User: The target is a bacterial non-canonical purine NTP pyrophosphatase.

Target sequence: MKSTISYVTGNPGKVWEVSRYIEAQVPDIHIEQANIDLVEPQDLDLKKIALAKATQAWEQIKKPLIVDDAGFFVEKYPNFPGFMSKFISLTIGMEGVMKLVQPGDRAFFRLFMVYMENPETYEFFEGRCDGSIATPTHEAHEGLPYDAIFSPDGSDKTYAEIKQIPGEDAKFAYRLKALQKFINSYKNKKEA

Starting minibinder: MRVIEFSKEAKKYIKRVARKIFSIFSGGDPDNPELNDAIDFVDEEDADYDDAEEAFELLRKLL

Predicted structure:
């Protein structure tokens, strides 16, 4: 018997990645895409953003769902760009960000994933990747501009470089870290 | 359609960030008219996401 969980995103690449990762470990789960319109709240607390998105999505689809929200953070500017990560990339860009930072400055990606079975039953899962600002030497994939200026701890390459090497990105993938916590939690509840 | 809503804390944060970025990009020159428009956003109590976007777009012109 399969349980269907909706992944609330407009990005089919994310659905493919999440689906493969979850279904390999929990064959009883089927992941489907839910591409729905949401009010995008802006808050310093990524958990509040993720929960608000999950609640809105539930009101529309009335089914178990996953939603996530992520940000890029430079430690010397607390919470920045944080919830403004997309806004900053679309306005001042990486050229502007590099006027604010220098190579070696500490940075991290942080993601909160919400699994919501219903509005009264939900759980958060954090994914995080620590590293530093790097000299931008390579183009990032479209929509992922911070990858070009970030080098994760444990590598001498930027995320942009790592993502071009088959199999290497999984070691540093903050979304997969959150997914694994979800998988562990889901399996424990199923056994109970 | 995209609808963006700021919390009260988010509004305070955006104004602080904008002031810092404006100061760095301008070298503190108050006579730059495009920076004056961006600084005016920072001083508005009712600034929203669209006001913030407009201010930061003006700053992009100085890159």
């Amino acid at each position: 018997m399969k349980s269907t969980i909706s992944y609330v995103t407009g990005n089919p690449g994310k659905v493919w990645e999440v689906s493969r990762y979850i279904e390999a470990q929990v064959p009883d789960i089927h992941i489907e895409q839910a591409n729905i319109d949401l009010v995008e709240p802006q808050d310093l607390d990524l958990k509040k953003i993720a929960l608000a998105k999950a609640t809105q999505a539930w009101e529309q689809i009335k089914k178990p769902l996953i939603v996530d929200d992520a940000g890029f953070f430079v430690e010397k500017y607390p919470n920045f760009p944080g919830f403004m990560s997309k806004f900053i990339s679309l306005t001042i860009g990486m050229e502007g960000v590099m006027k604010l930072v220098q190579p070696g400055d500490r940075a991290f990606f942080r993601l909160f994933m919400v699994y919501m079975e219903n509005p009264e039953t939900y759980e958060f899962f954090e994914g995080r990747c620590d590293g530093s600002i790097a000299t931008p030497t390579h183009e990032a994939h479209e929509g992922l501009p911070y990858d070009a200026i970030f080098s994760p701890d444990g590598s001498d390459k930027t995320y942009a470089e790592i993502k071009q090497i088959p199999g290497e990105d999984a070691k540093f993938a903050y979304r997969l870290k959150a997914l694994q916590k979800f998988i562990n939690s889901y399996k424990n509840k199923k056994e109970a | 359609m995209r609808v963006i809503e700021f919390s009260k804390e988010a509004k305070k944060y955006i104004k602080r960030v904008a002031r810092k970025i404006f100061s760095i990009f301008s070298g503190g020159d108050p006579d730059n008219p495009e920076l004056n428009d961006a600084i005016d956003f920072v001083d508005e109590e009712d600034a929203d996401y669209d006001d913030a976007e407009e201010a930061f777009e003006l700053l992009r012109k100085l890159l």

Reply: Every structure and binding outcome here is predicted rather than measured.

User: Is swapping binder phenylalanine 56 to methionine worth keeping?

Reply: No, predicted binding declines. Phe56, on the binder's third helix, rests against target Phe87, Ile88, Thr91 and Ile92. With methionine, no reliable pose emerges, suggesting that this hydrophobic patch prefers a broad, rigid ring.

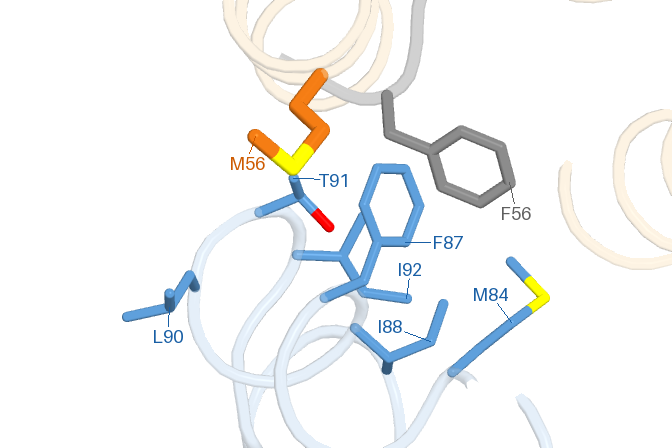
Phenylalanine 56 to methionine, overlaid on the parent's pose, with the old side chain gray, the new orange and target residues, including Phe87 and Ile92, blue. Only one of the repeated predictions is pictured each time, with dashes for its possible hydrogen bonds; the text counts only contacts that most of the models share.

User: What is expected of lysine 20 to leucine?

Reply: Binding likely improves, making this candidate the parent. Both side chains meet target Tyr77 from the first helix, but uncharged leucine may suit the ring better. Binder Phe56 also gains target Met84, while binder Ile21 loses target Phe80.

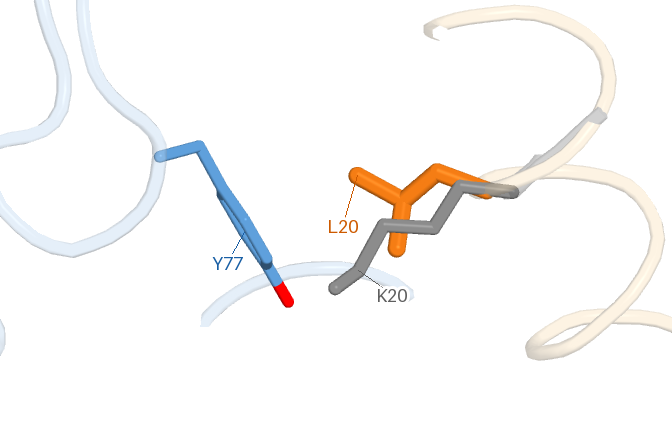
Lysine 20 to leucine, beside target Tyr77.

User: Does glutamate 53 to lysine make a better binder?

Reply: Yes, it is predicted better and carries forward. Either residue only grazes target Phe87 and Thr91 from the third helix, so the contacts don't explain the gain.

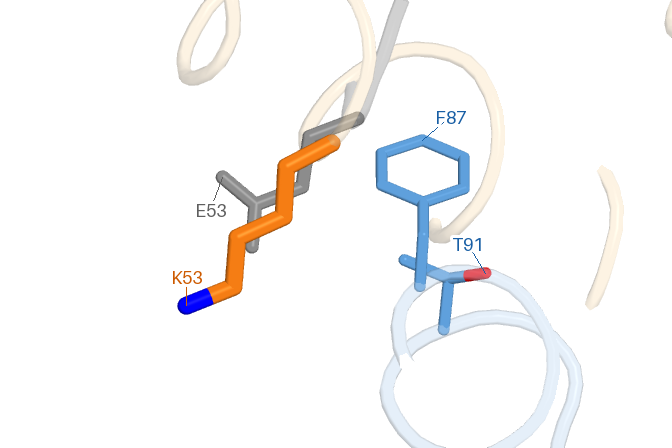
Glutamate 53 to lysine, near target Phe87 and Thr91.

User: Would glutamate 5 to isoleucine be worth adopting?

Reply: Not especially; predicted binding barely changes, and the parent stays. Isoleucine adds contact with target Val39, but either residue makes this strand position's backbone hydrogen bonds to target Glu40 and Gln42.

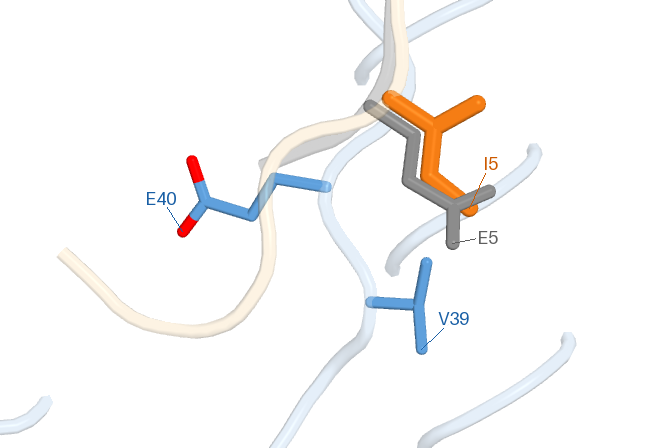
Glutamate 5 to isoleucine, by target Val39 and Glu40.

User: How about tyrosine 13 to leucine, tyrosine 49 to isoleucine, arginine 60 to glutamine and leucine 63 to tyrosine together?

Reply: Binding is likely much impaired, with no dependable pose. In the parent, Tyr13 nestles among target Leu44, Asn79, Phe83 and Met84, Tyr49 meets target Phe87, Arg60 hydrogen-bonds to target Thr91's backbone, and Leu63 lies around target Gly96. No single swap can be blamed.

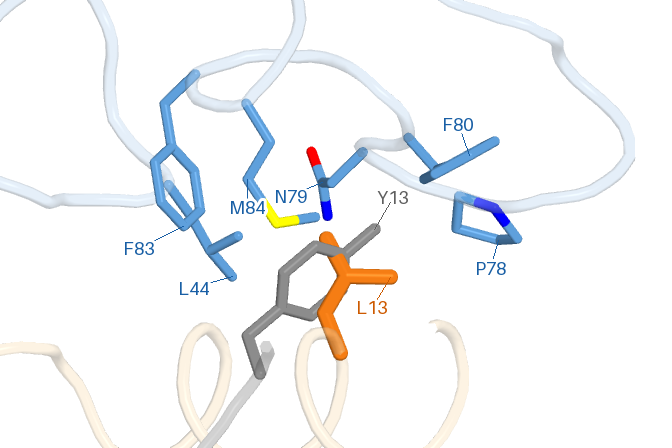
Tyrosine 13 to leucine, among target Leu44, Phe83 and Met84.

User: Is a candidate with isoleucine 4 to methionine, serine 7 to alanine, phenylalanine 25 to methionine and glutamate 57 to glutamine better?

Reply: No, it is predicted far worse and cannot be placed reliably. The parent's Ile4 and Glu57 touch target Gln42 and Thr91, respectively. Losing binder Ser7's hydrogen bond to target Asp43, or binder Phe25's ring against target Ile92 and Leu100, may matter, but neither is isolated.

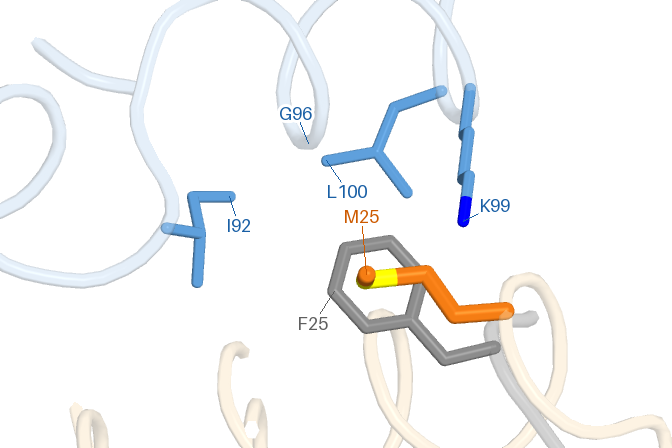
Phenylalanine 25 to methionine, facing target Ile92, Gly96, Lys99 and Leu100.

User: Should leucine 63 to aspartate be kept?

Reply: No, modelled binding falls sharply, leaving the pose uncertain. The binder's terminal leucine lies against target Glu95, Gly96 and Lys99. Aspartate probably sacrifices that packing and repels the glutamate.

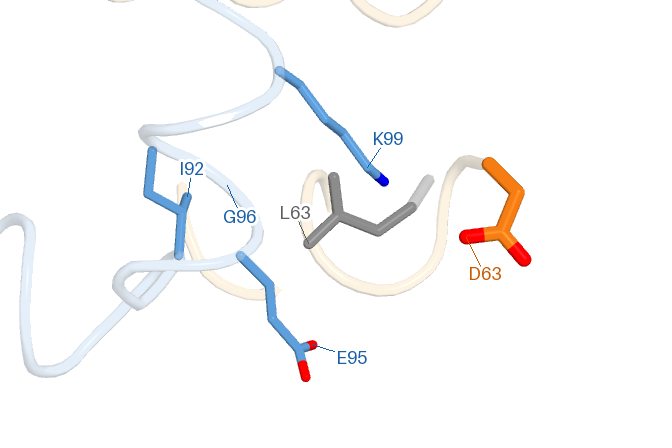
Leucine 63 to aspartate, near target Glu95, Gly96 and Lys99.

User: What is the outlook for arginine 2 to glycine, glutamate 5 to aspartate, alanine 52 to lysine and phenylalanine 56 to tyrosine?

Reply: Binding is expected to be far weaker, with no trustworthy pose. Binder Ala52 and Phe56 both meet target Phe87 in the parent, where added bulk and polarity may fit poorly. Binder Arg2 only brushes the target, though glycine and aspartate could destabilize the binder's strand. These effects cannot be separated.

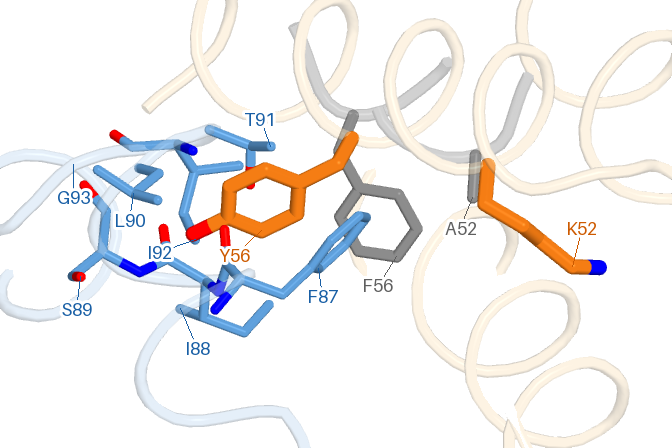
Phenylalanine 56 to tyrosine and alanine 52 to lysine, overlaid on the parent's pose by target Phe87 through Gly93.

User: Do methionine 1 to glutamine, tyrosine 13 to valine, valine 17 to isoleucine and isoleucine 24 to leucine beat the parent?

Reply: No, this candidate is predicted far worse, its placement unresolved. The parent's Met1 hardly reaches the target, Val17 meets target Phe80 and Met84, and Ile24 meets target Leu100. Removing binder Tyr13's ring is a plausible but unproven cause.

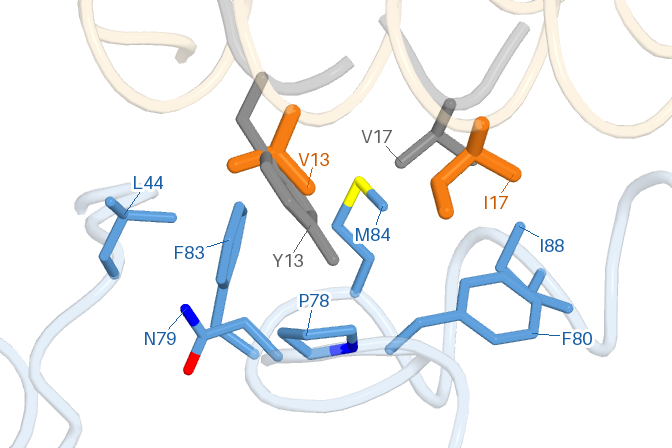
Tyrosine 13 to valine and valine 17 to isoleucine, by target Phe80, Phe83 and Met84.

User: Are methionine 1 to glycine, glutamate 5 to valine, tyrosine 13 to phenylalanine and proline 30 to asparagine worth adopting together?

Reply: Yes, predicted binding improves greatly, and all four enter the parent. Binder Phe13 gives up tyrosine's hydrogen bonds to the target backbone but keeps its packing and adds target Phe80, perhaps suiting this largely nonpolar pocket. Binder Val5 retains the backbone pairing, while Gly1 and Asn30 make no lasting contact. The credit belongs to the set.

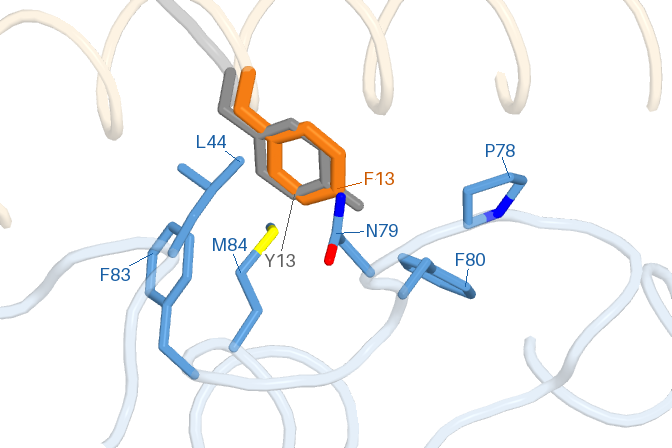
Tyrosine 13 to phenylalanine, among target Leu44, Phe80, Phe83 and Met84.

User: What is expected of phenylalanine 13 to aspartate?

Reply: Binding is likely severely impaired, and no convincing pose remains. A short, charged group replaces the ring among target Leu44, Phe80, Phe83 and Met84, where burying charge is probably costly.

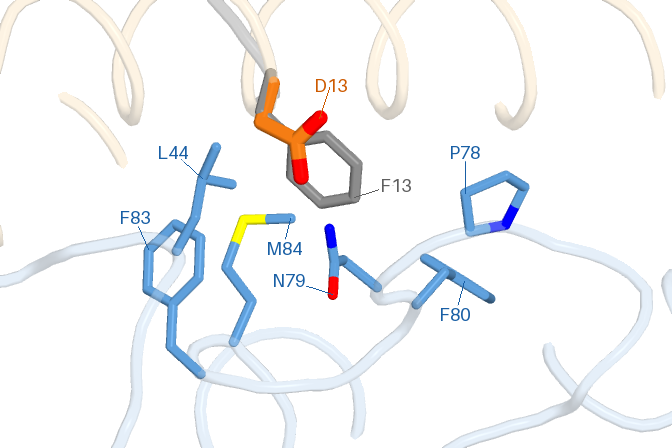
Phenylalanine 13 to aspartate, by target Leu44, Phe80 and Phe83.

User: Is alanine 52 to proline an improvement?

Reply: No, it is predicted far worse, without a credible pose. Binder Ala52 sits against target Phe87. Proline lacks a backbone amide hydrogen and may distort the helix that also carries binder Phe56.

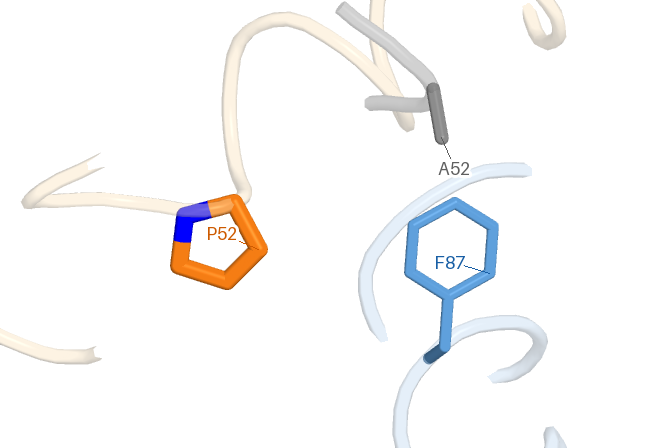
Alanine 52 to proline, overlaid on the parent's pose beside target Phe87.

User: Is valine 3 to methionine worth keeping?

Reply: Not especially; computed binding hardly moves, so valine stays. Methionine reaches target Val39, but the backbone hydrogen bond to target Glu40, made by both, may matter more.

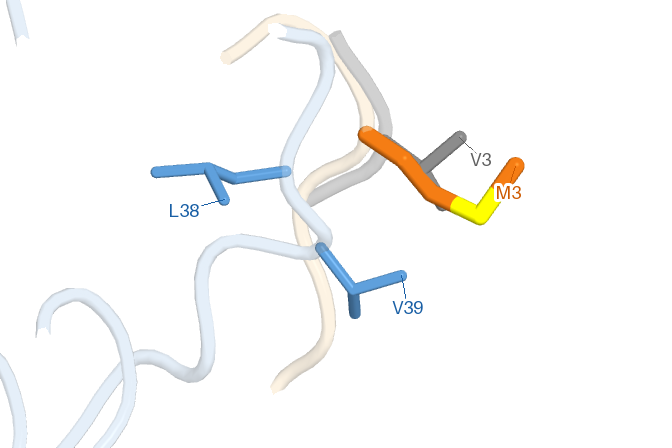
Valine 3 to methionine, near target Leu38 and Val39.

User: How do isoleucine 4 to leucine, valine 5 to isoleucine, leucine 20 to tyrosine and leucine 63 to glutamate fare?

Reply: Binding is expected to be much poorer. The binder's strand keeps its contacts and its Tyr20 hydrogen-bonds to target Tyr77, but its Glu63 approaches the like-charged target Glu95. Binder Phe25 and Phe56 also lose target Leu100 and Ile92, respectively. Repulsion would fit the earlier aspartate result at 63, though the other swaps may contribute.

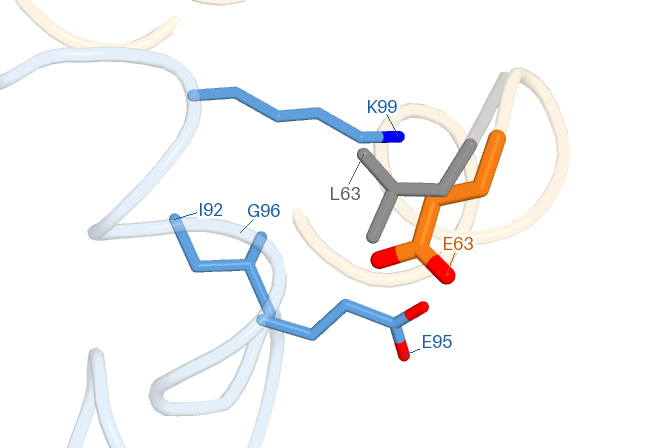
Leucine 63 to glutamate, near target Glu95 and Lys99.

User: Does isoleucine 14 to methionine bind better?

Reply: No, it is predicted comparable, and the parent stands. Methionine keeps this first-helix position's contacts with target Phe83 and Met84 and adds Phe87, without evident benefit.

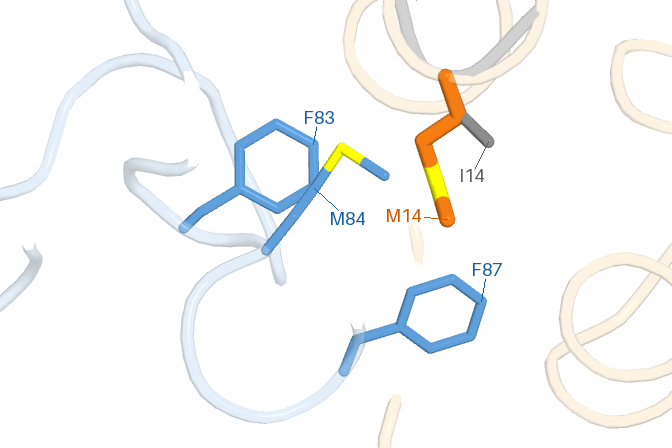
Isoleucine 14 to methionine, facing target Phe83, Met84 and Phe87.

User: Should phenylalanine 13 to valine be adopted?

Reply: No, predicted binding declines. Valine still touches target Leu44 and Phe83 but loses Asn79, Phe80 and Met84, so it seems too small for the pocket.

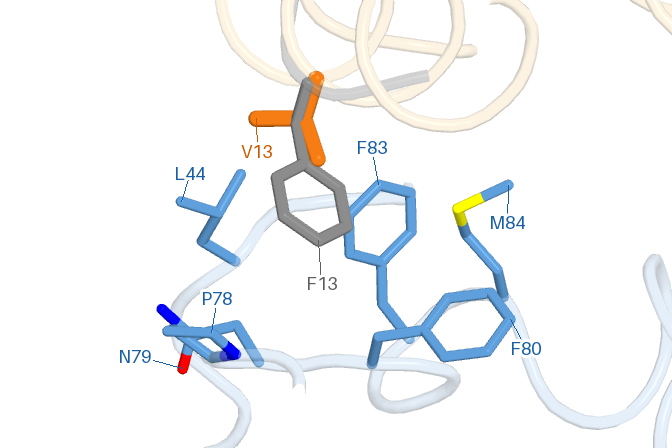
Phenylalanine 13 to valine, among target Leu44, Phe80, Phe83 and Met84.

User: What is the outlook for phenylalanine 6 to alanine?

Reply: Binding is expected to drop steeply, with no dependable pose. Binder Phe6 reaches from the strand to target Gln42 and Phe83. Alanine probably cannot bridge the target's strand and helix that way.

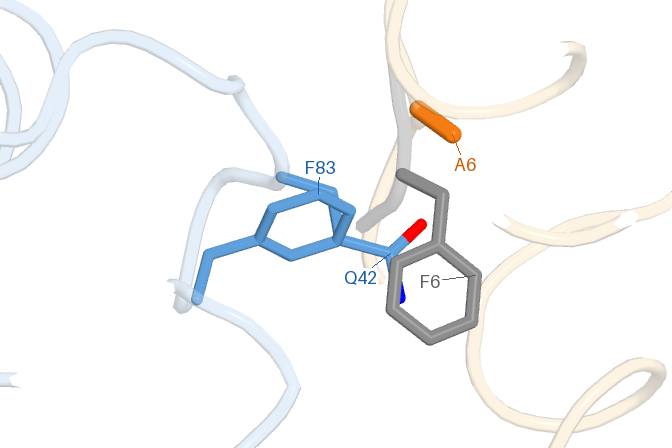
Phenylalanine 6 to alanine, by target Gln42 and Phe83.

User: Which design is best overall, and what does this target want?

Reply: The best, predicted to bind far better than the start, carries Gly1, Val5, Phe13, Leu20, Asn30 and Lys53: GRVIVFSKEAKKFIKRVARLIFSIFSGGDNDNPELNDAIDFVDEEDADYDDAKEAFELLRKLL

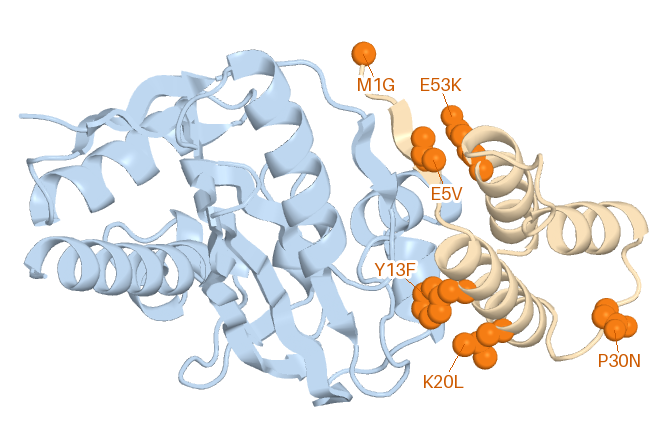
The whole final complex, with the target pale blue, the binder pale orange and side chains that differ from the start as orange spheres.

The predictions favor backbone pairing with target Glu40 and Gln42, alongside broad hydrophobic packing. Binder positions 3 and 5 tolerate some variation, whereas position 6 appears to need a large side chain such as phenylalanine.

On the binder's first helix, they favor an aromatic ring at 13, facing target Leu44, Phe80, Phe83 and Met84, and leucine over lysine at 20, against target Tyr77. Further along the binder, they favor phenylalanine at 56 against target Phe87 and Ile92, leucine at 63 and, for unclear reasons, lysine at 53. Binder Phe25, Tyr49 and Arg60 also line the interface, though none is swapped alone.

They argue against shrinking the binder's rings at 6, 13 and 56, putting proline at 52, and placing acidic side chains at 13 or at 63, beside target Glu95.